# Shaping a Minibinder Against RecX

An arginine on one helix of the target lies within reach of both binder helices and the loop joining them. That target is the regulatory protein RecX from *Candidatus* Glomeribacter gigasporarum, possibly a single domain of it, and the binder has 63 residues.

Target sequence: MSDARFAEHLVAQRAARFGVRKIIAELKQHAVDEAQLAVLSAQLRESELARARAVWQKKYGSAPKTPAERARQMRFLAMRGFEADTLHPLFKNNL

Starting binder: SEEERREDLLDKIRIYAALIEDAIEDPGGYGEDEESEEDLRAFLKRLRKKLEEYYRELRRRAQ

Co-folded model of the target and the binder:
């Protein structure tokens, strides 16, 4: 499998469960070149809010009732690799 | 507006401070993923960097 095909396959396998930070970190461990990382990163960021919401829906499904609960839910998504710029608007207006 | 942007930045700061507080109070975390000591440390480092970015932006917009 060529390096480009490998990177696209990895993204396809990960995108439903993980955010861009974790996927890009994994691609870097496989020496994917900078130009391809930039393209894939941009594509992942384009869909990241929708993907984060889908993961949140499956894990929790109901909005946090307290700031502490919100922090815990955000921590789960952050550890899955979803970025701060995704999580803030998700929990503000998009649950 | 500039006031809306300021309030947005303050909200981000408040949220991320709460995330750091949560990680400190419960370092074992939510237990679902491989949250190692290394993962937690990296998470806290990322949160601190984001807080610094938001705080710097807030100060830059203060006037």
């Amino acid at each position: 499998m060529s390096d480009a095909r490998f990177a696209e396959h990895l993204v396809a396998q990960r995108a439903a469960r993980f955010g861009v930070r974790k996927i890009i970190a994994e691609l870097k461990q496989h020496a994917v070149d900078e130009a391809q990382l930039a393209v894939l990163s941009a594509q992942l960021r384009e869909s990241e809010l929708a993907r984060a919401r889908a993961v949140w829906q499956k894990k929790y499904g109901s909005a946090p009732k307290t700031p502490a609960e919100r922090a815990r839910q955000m921590r789960f998504l952050a550890m899955r690799g979803f970025e701060a710029d995704t999580l803030h608007p998700l929990f503000k207006n998009n649950l | 507006s500039e006031e809306e942007r300021r309030e947005d930045l303050l909200d981000k700061i408040r949220i991320y401070a709460a995330l750091i507080e949560d990680a400190i109070e419960d370092p074992g975390g939510y237990g679902e993923d491989e949250e190692s000591e290394e993962d937690l440390r990296a998470f806290l480092k990322r949160l601190r960097k984001k807080l610094e970015e938001y705080y710097r932006e807030l100060r830059r917009r203060a006037q």

Every structure and binding effect here comes from computation, not experiment. Each round edits the parent, meaning the best binder so far, and is compared with it. The parent carries on unless we say it is replaced.

## Round 1

Summary line: isoleucine 15 to leucine and predicted binding. Direction: none. On the binder's first helix, Ile15 rests against target Arg70 and Met74. Leucine keeps Met74 and trades Arg70 for His88, apparently an even exchange between similar hydrophobic side chains.

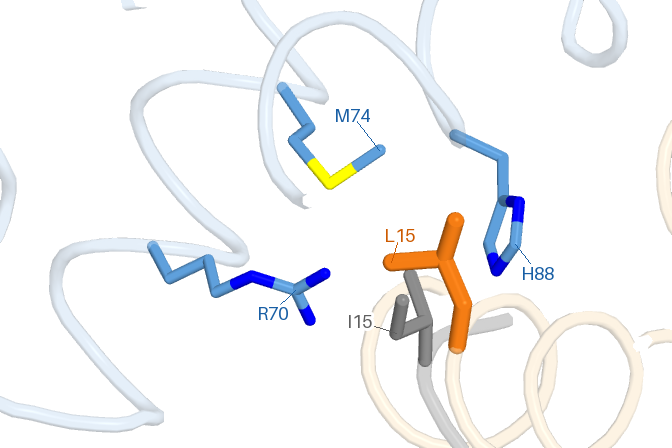
Isoleucine 15 to leucine, with the old side chain gray, the new one orange, and target Arg70, Met74 and His88 blue. Each close-up shows one of several predicted models, with close polar atoms joined by dashes; the text counts only contacts that most of the models share.

## Round 2

Think of aspartate 8 to phenylalanine plus aspartate 22 to glutamate as a predicted downgrade. On the first helix, Asp8 forms a salt bridge with target Lys92, and Asp22 with target Arg72 and Arg75. The variant cannot be placed reliably, and either edit could be responsible.

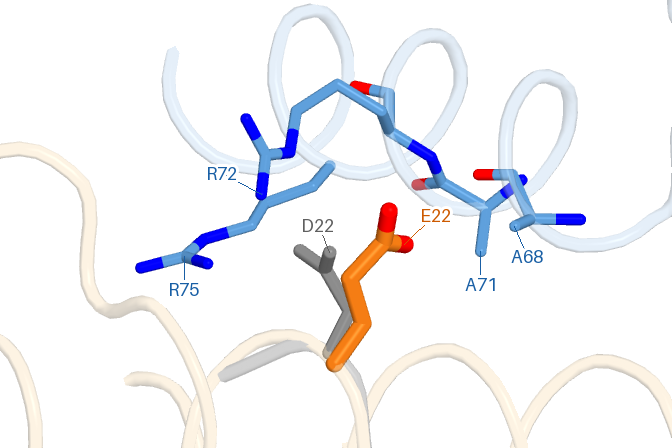
Aspartate 22 to glutamate, overlaid on the parent's pose, near target Arg72 and Arg75.

## Round 3

Probably, aspartate 39 to tryptophan weakens predicted binding. The binder's loop residue Asp39 only grazes target Met79. A large ring might gain contact or crowd the loop, but the variant's position is too uncertain to tell.

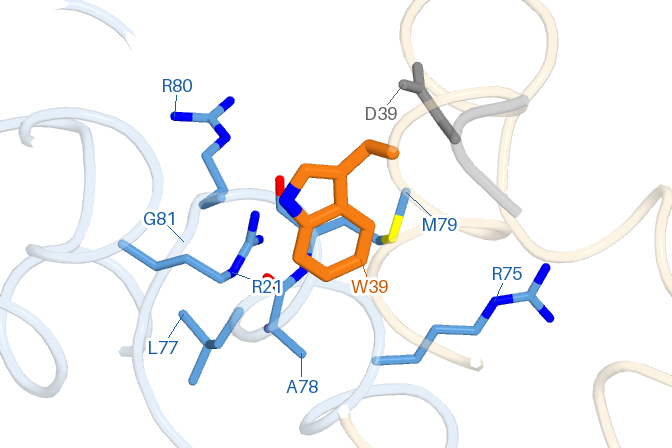
Aspartate 39 to tryptophan, overlaid on the parent's pose, near target Met79 and Arg80.

## Round 4

Summary line: alanine 23 to glutamate and predicted binding. Direction: downward. Ala23, late in the binder's first helix, brushes target Arg75. Glutamate offers a complementary charge, yet no dependable pose emerges, so space may be limiting.

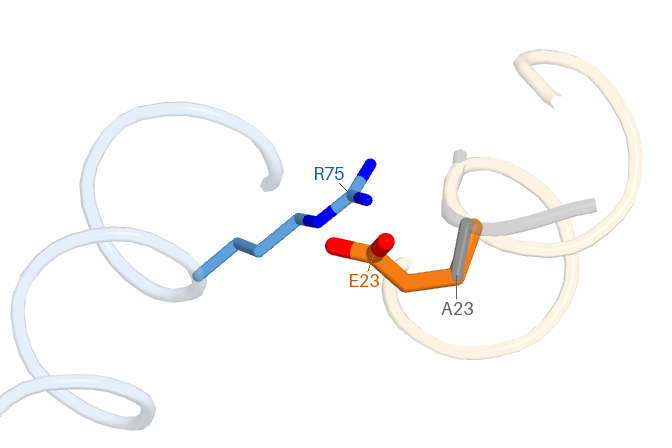
Alanine 23 to glutamate, overlaid on the parent's pose, beside target Arg75.

## Round 5

Think of aspartate 8 to glutamine plus glutamate 32 to tyrosine as a downgrade to modelled binding. The binder loses two negative charges, one paired with target Lys92 and one in the loop against target Phe76. The new contacts are uncertain, and the two effects cannot be separated.

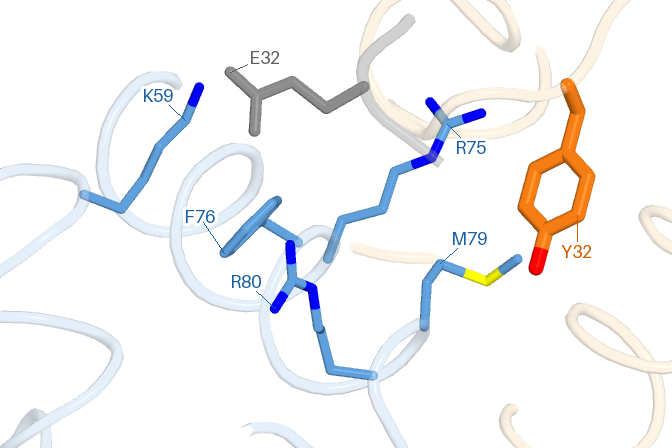
Glutamate 32 to tyrosine, overlaid on the parent's pose, near target Phe76 and Arg80.

## Round 6

Aspartate 39 to phenylalanine probably loosens modelled binding. Like tryptophan, it leaves the docking unresolved. Both results suggest that this loop position near target Met79 prefers a small or acidic residue to an aromatic ring.

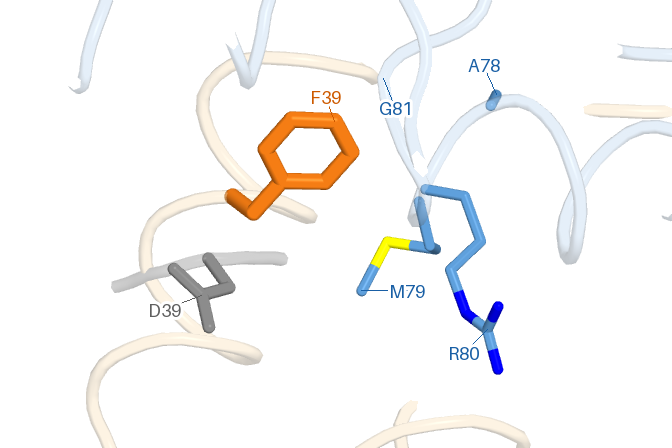
Aspartate 39 to phenylalanine near target Met79 and Arg80.

## Round 7

Summary line: aspartate 11 to asparagine plus leucine 19 to phenylalanine, and predicted binding. Direction: downward. On the first helix, Asp11 skims target His88 and Lys92, while Leu19 sits against target Ala71, Met74 and Arg75. The ring may be too bulky, but a paired edit with no reliable pose cannot establish that.

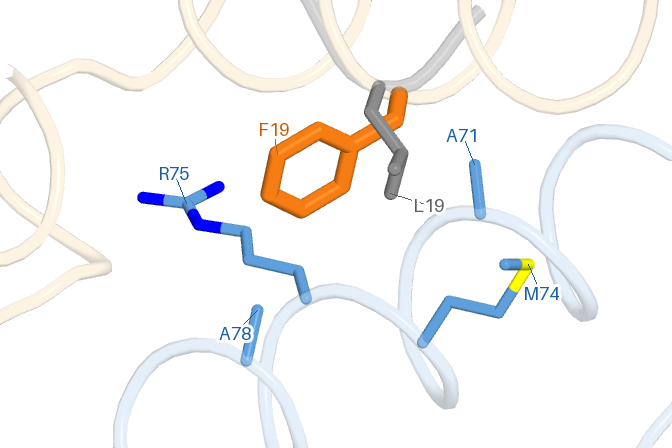
Leucine 19 to phenylalanine among target Ala71, Met74 and Arg75.

## Round 8

Think of glutamate 32 to aspartate plus phenylalanine 43 to isoleucine as a predicted downgrade. Phe43, on the binder's second helix, covers target Arg75, Ala78 and Met79. The edits remove that ring and shorten the loop side chain touching target Phe76. Either could explain why the placement becomes doubtful.

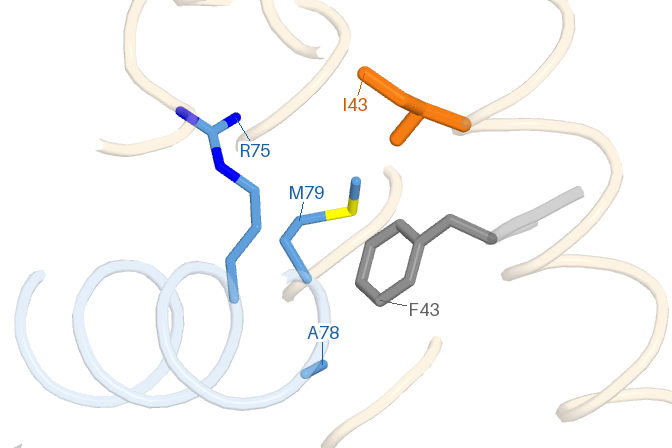
Phenylalanine 43 to isoleucine beside target Arg75, Ala78 and Met79.

## Round 9

Probably, phenylalanine 43 to lysine lowers predicted affinity. No trustworthy pose remains, but this time the position is tested alone. We can infer that the patch around target Ala78 and Met79 suits a broad hydrophobic face, and that positive charge near target Arg75 may be unwelcome.

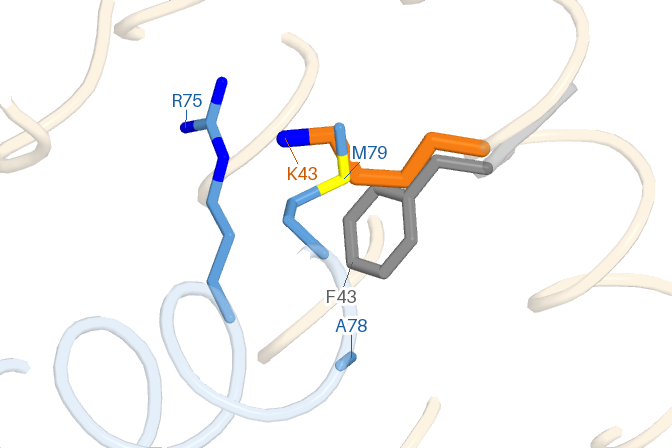
Phenylalanine 43 to lysine, overlaid on the parent's pose, near target Arg75, Ala78 and Met79.

## Round 10

Summary line: glutamate 35 to glutamine plus phenylalanine 43 to arginine, and modelled binding. Direction: downward. The binder's loop residue Glu35 pairs with target Arg75 and touches Met79. Neutralizing it while adding arginine makes the binder more positive opposite a positive surface. That is a plausible cost, although the variant's contacts are unresolved.

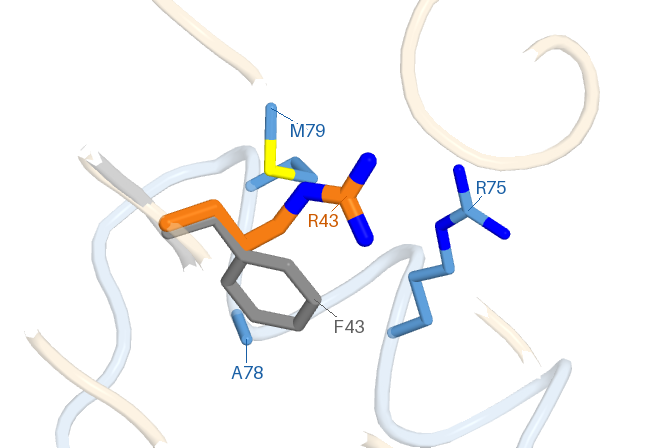
Phenylalanine 43 to arginine, overlaid on the parent's pose, near target Arg75, Ala78 and Met79.

## Round 11

Think of leucine 19 to tyrosine plus phenylalanine 43 to serine as a predicted downgrade. One hydrophobic contact with target Arg75 becomes bulkier, and the other becomes small and polar. The model finds no convincing arrangement, and neither edit can be singled out.

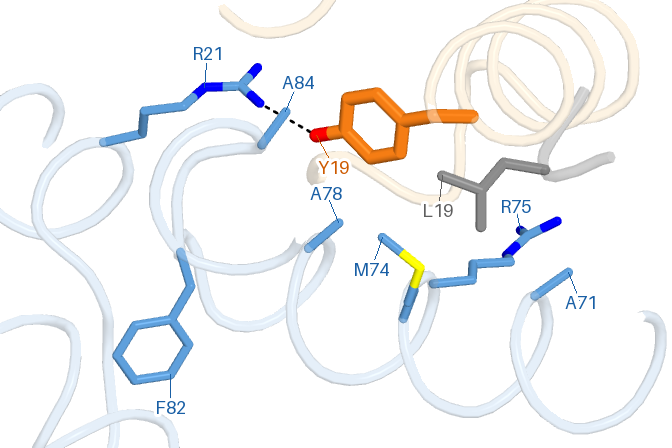
Leucine 19 to tyrosine near target Ala71, Met74, Arg75 and Ala78.

## Round 12

Lysine 12 to asparagine probably leaves the modelled binder holding less tightly. Lys12, on the binder's first helix, lies against target His88. Asparagine is shorter, uncharged and less suited to helices. Any of these could matter, since the pose is uncertain.

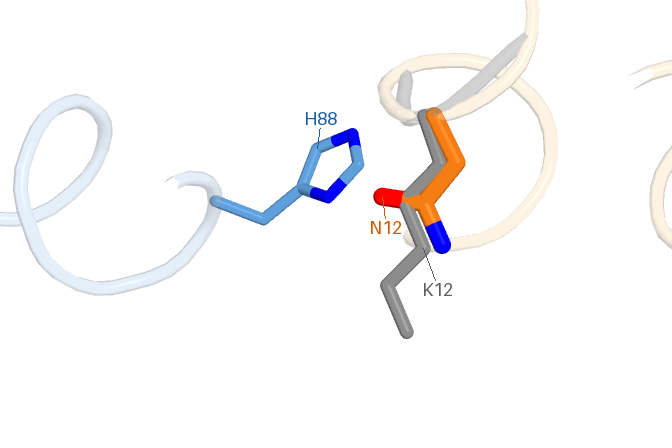
Lysine 12 to asparagine beside target His88.

## Round 13

Summary line: aspartate 11 to alanine and predicted binding. Direction: upward. Where Asp11 only skimmed target His88 and Lys92, alanine settles against His88. Binder Lys12 gains contact with target Ala84, while binder Ile15 loses target Arg70. A small, helix-favoring side chain may let this end seat better. The variant becomes the parent.

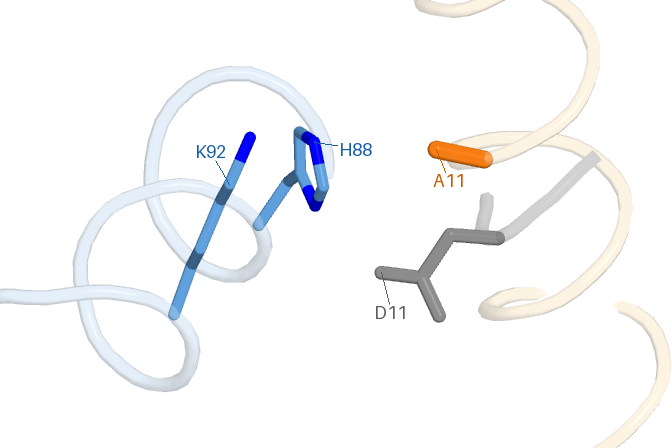
Aspartate 11 to alanine near target His88 and Lys92.

## Round 14

Think of leucine 19 to valine as a large predicted upgrade. Valine keeps target Met74 and Arg75 but no longer touches Ala71, so its contacts alone do not explain the gain. A compact side chain may let the helices fit together better, consistent with the poorer variants carrying rings here. This is the new parent.

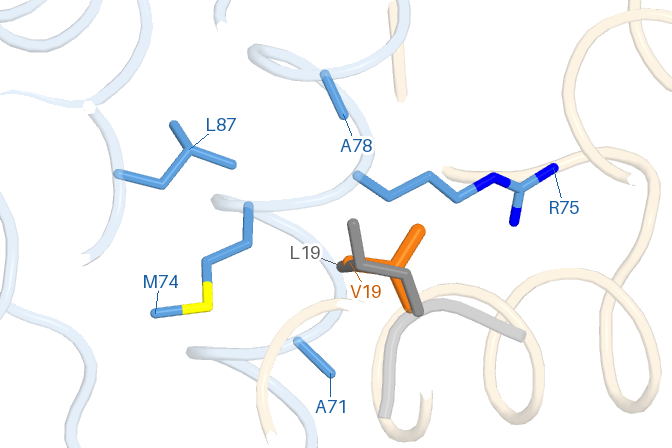
Leucine 19 to valine among target Ala71, Met74 and Arg75.

## Round 15

Probably, lysine 12 to leucine weakens predicted binding greatly. In the current parent, Lys12 touches target Ala84 and forms a salt bridge with target Asp85. Leucine keeps only Ala84. Binder Asp8 also stops sitting near the like-charged Asp85, but that relief does not compensate. Together with the asparagine result, this suggests a need for lysine's reach and charge.

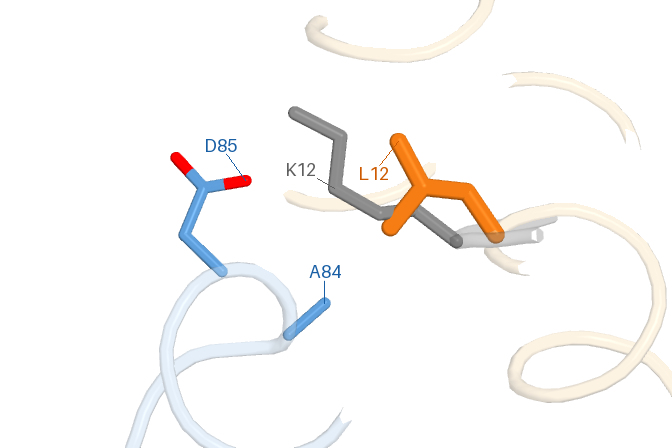
Lysine 12 to leucine beside target Ala84 and Asp85.

## Round 16

Summary line: valine 19 to asparagine and predicted binding. Direction: sharply downward. A polar amide replaces the hydrocarbon against target Met74 and Arg75, and the docking becomes unreliable. Small size is apparently not enough, and the position also needs to be nonpolar.

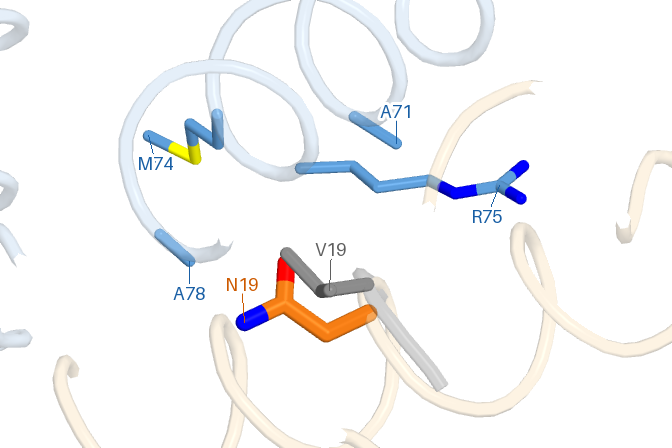
Valine 19 to asparagine, overlaid on the parent's pose, near target Met74 and Arg75.

## Round 17

Think of aspartate 8 to phenylalanine plus arginine 41 to alanine as a predicted upgrade. Asp8 sits near the like-charged target Asp85, whereas phenylalanine lies against both Asp85 and His88. Position 41, on the second helix, makes no lasting target contact with either side chain. Binder Glu35 gains a salt bridge to target Arg17 and contacts with Phe18 and Arg80.

Replacing repulsion with packing is a reasonable explanation, but neither edit is tested alone, and Phe8 fared differently in round 2 with another partner and parent. Both edits enter the new parent.

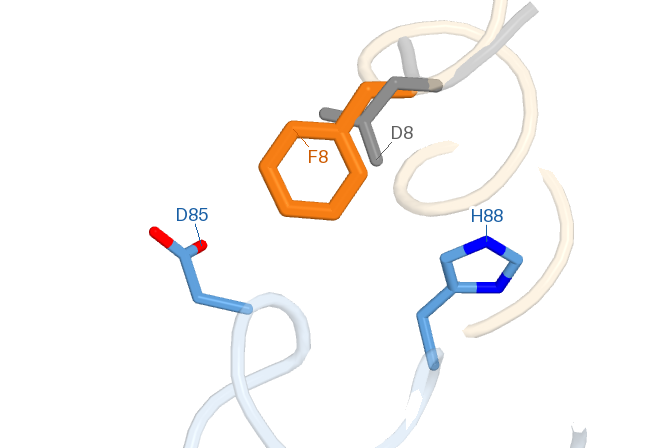
Aspartate 8 to phenylalanine beside target Asp85 and His88.

## Round 18

Glutamate 34 to alanine probably reduces predicted affinity greatly. This binder loop residue has no stable target contact, yet the variant cannot be docked with confidence. Contacts do not explain the loss, though loop shape or overall charge might.

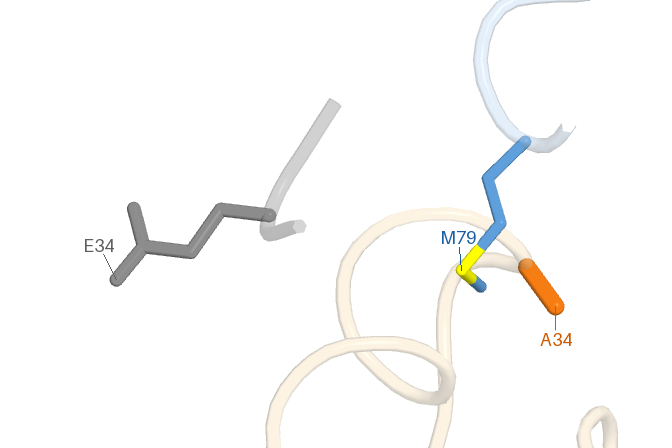
Glutamate 34 to alanine, overlaid on the parent's pose, with target Met79.

## Round 19

Summary line: aspartate 22 to serine plus glycine 28 to lysine, and predicted binding. Direction: none. Serine gives up the salt bridges to target Arg72 and Arg75, but keeps Ala71 and hydrogen-bonds to Arg75. Binder Asp26 switches its salt bridge from target Arg72 to Arg75, which binder Ala23 stops touching. Loop position 28 stays out of steady contact. The exchanges seem to balance, and the parent is retained.

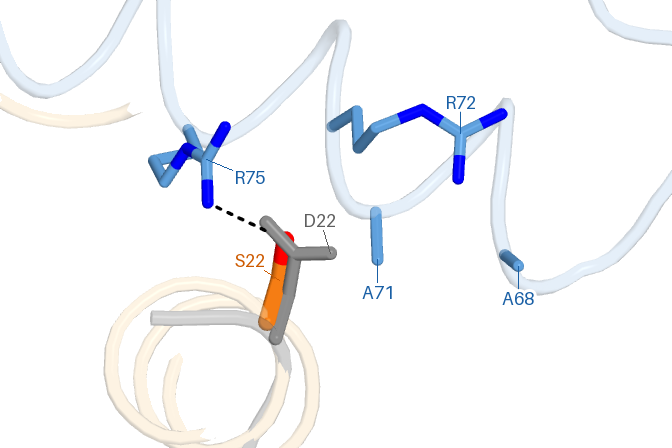
Aspartate 22 to serine near target Ala71, Arg72 and Arg75.

## What the target asks of a binder

The best design comes from round 17 and carries Phe8, Ala11, Val19 and Ala41. Its interface is modelled with confidence, and its predicted binding is far better than that of the starting design.

Final binder: SEEERREFLLAKIRIYAAVIEDAIEDPGGYGEDEESEEDLAAFLKRLRKKLEEYYRELRRRAQ

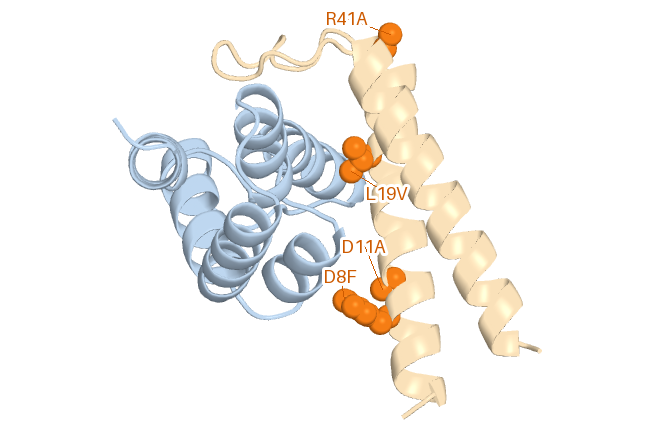
The final complex, with the target pale blue, the binder pale orange, and side chains that differ from the start as orange spheres.

The predictions favor hydrophobic cover over the target's Met74, Arg75, Ala78 and Met79. The binder supplies this with compact Val19, aromatic Phe43 and Ile15, where leucine also serves. Near target His88 and Asp85, the favored arrangement is a small residue at binder position 11, lysine at 12 and, with less certainty, phenylalanine at 8.

Around this core, the modelled binder meets target arginines with acids: Asp22 and Asp26 at Arg72 and Arg75, Asp33 and Glu35 at Arg80, Glu35 also at Arg17, and Glu38 at Arg21. Asp22 appears negotiable, while Glu34 is worth keeping despite its lack of steady contact.

The predictions argue against polar and probably bulky residues at binder position 19, glutamate at 23, aromatic rings at 39, and giving up either Lys12 or Phe43.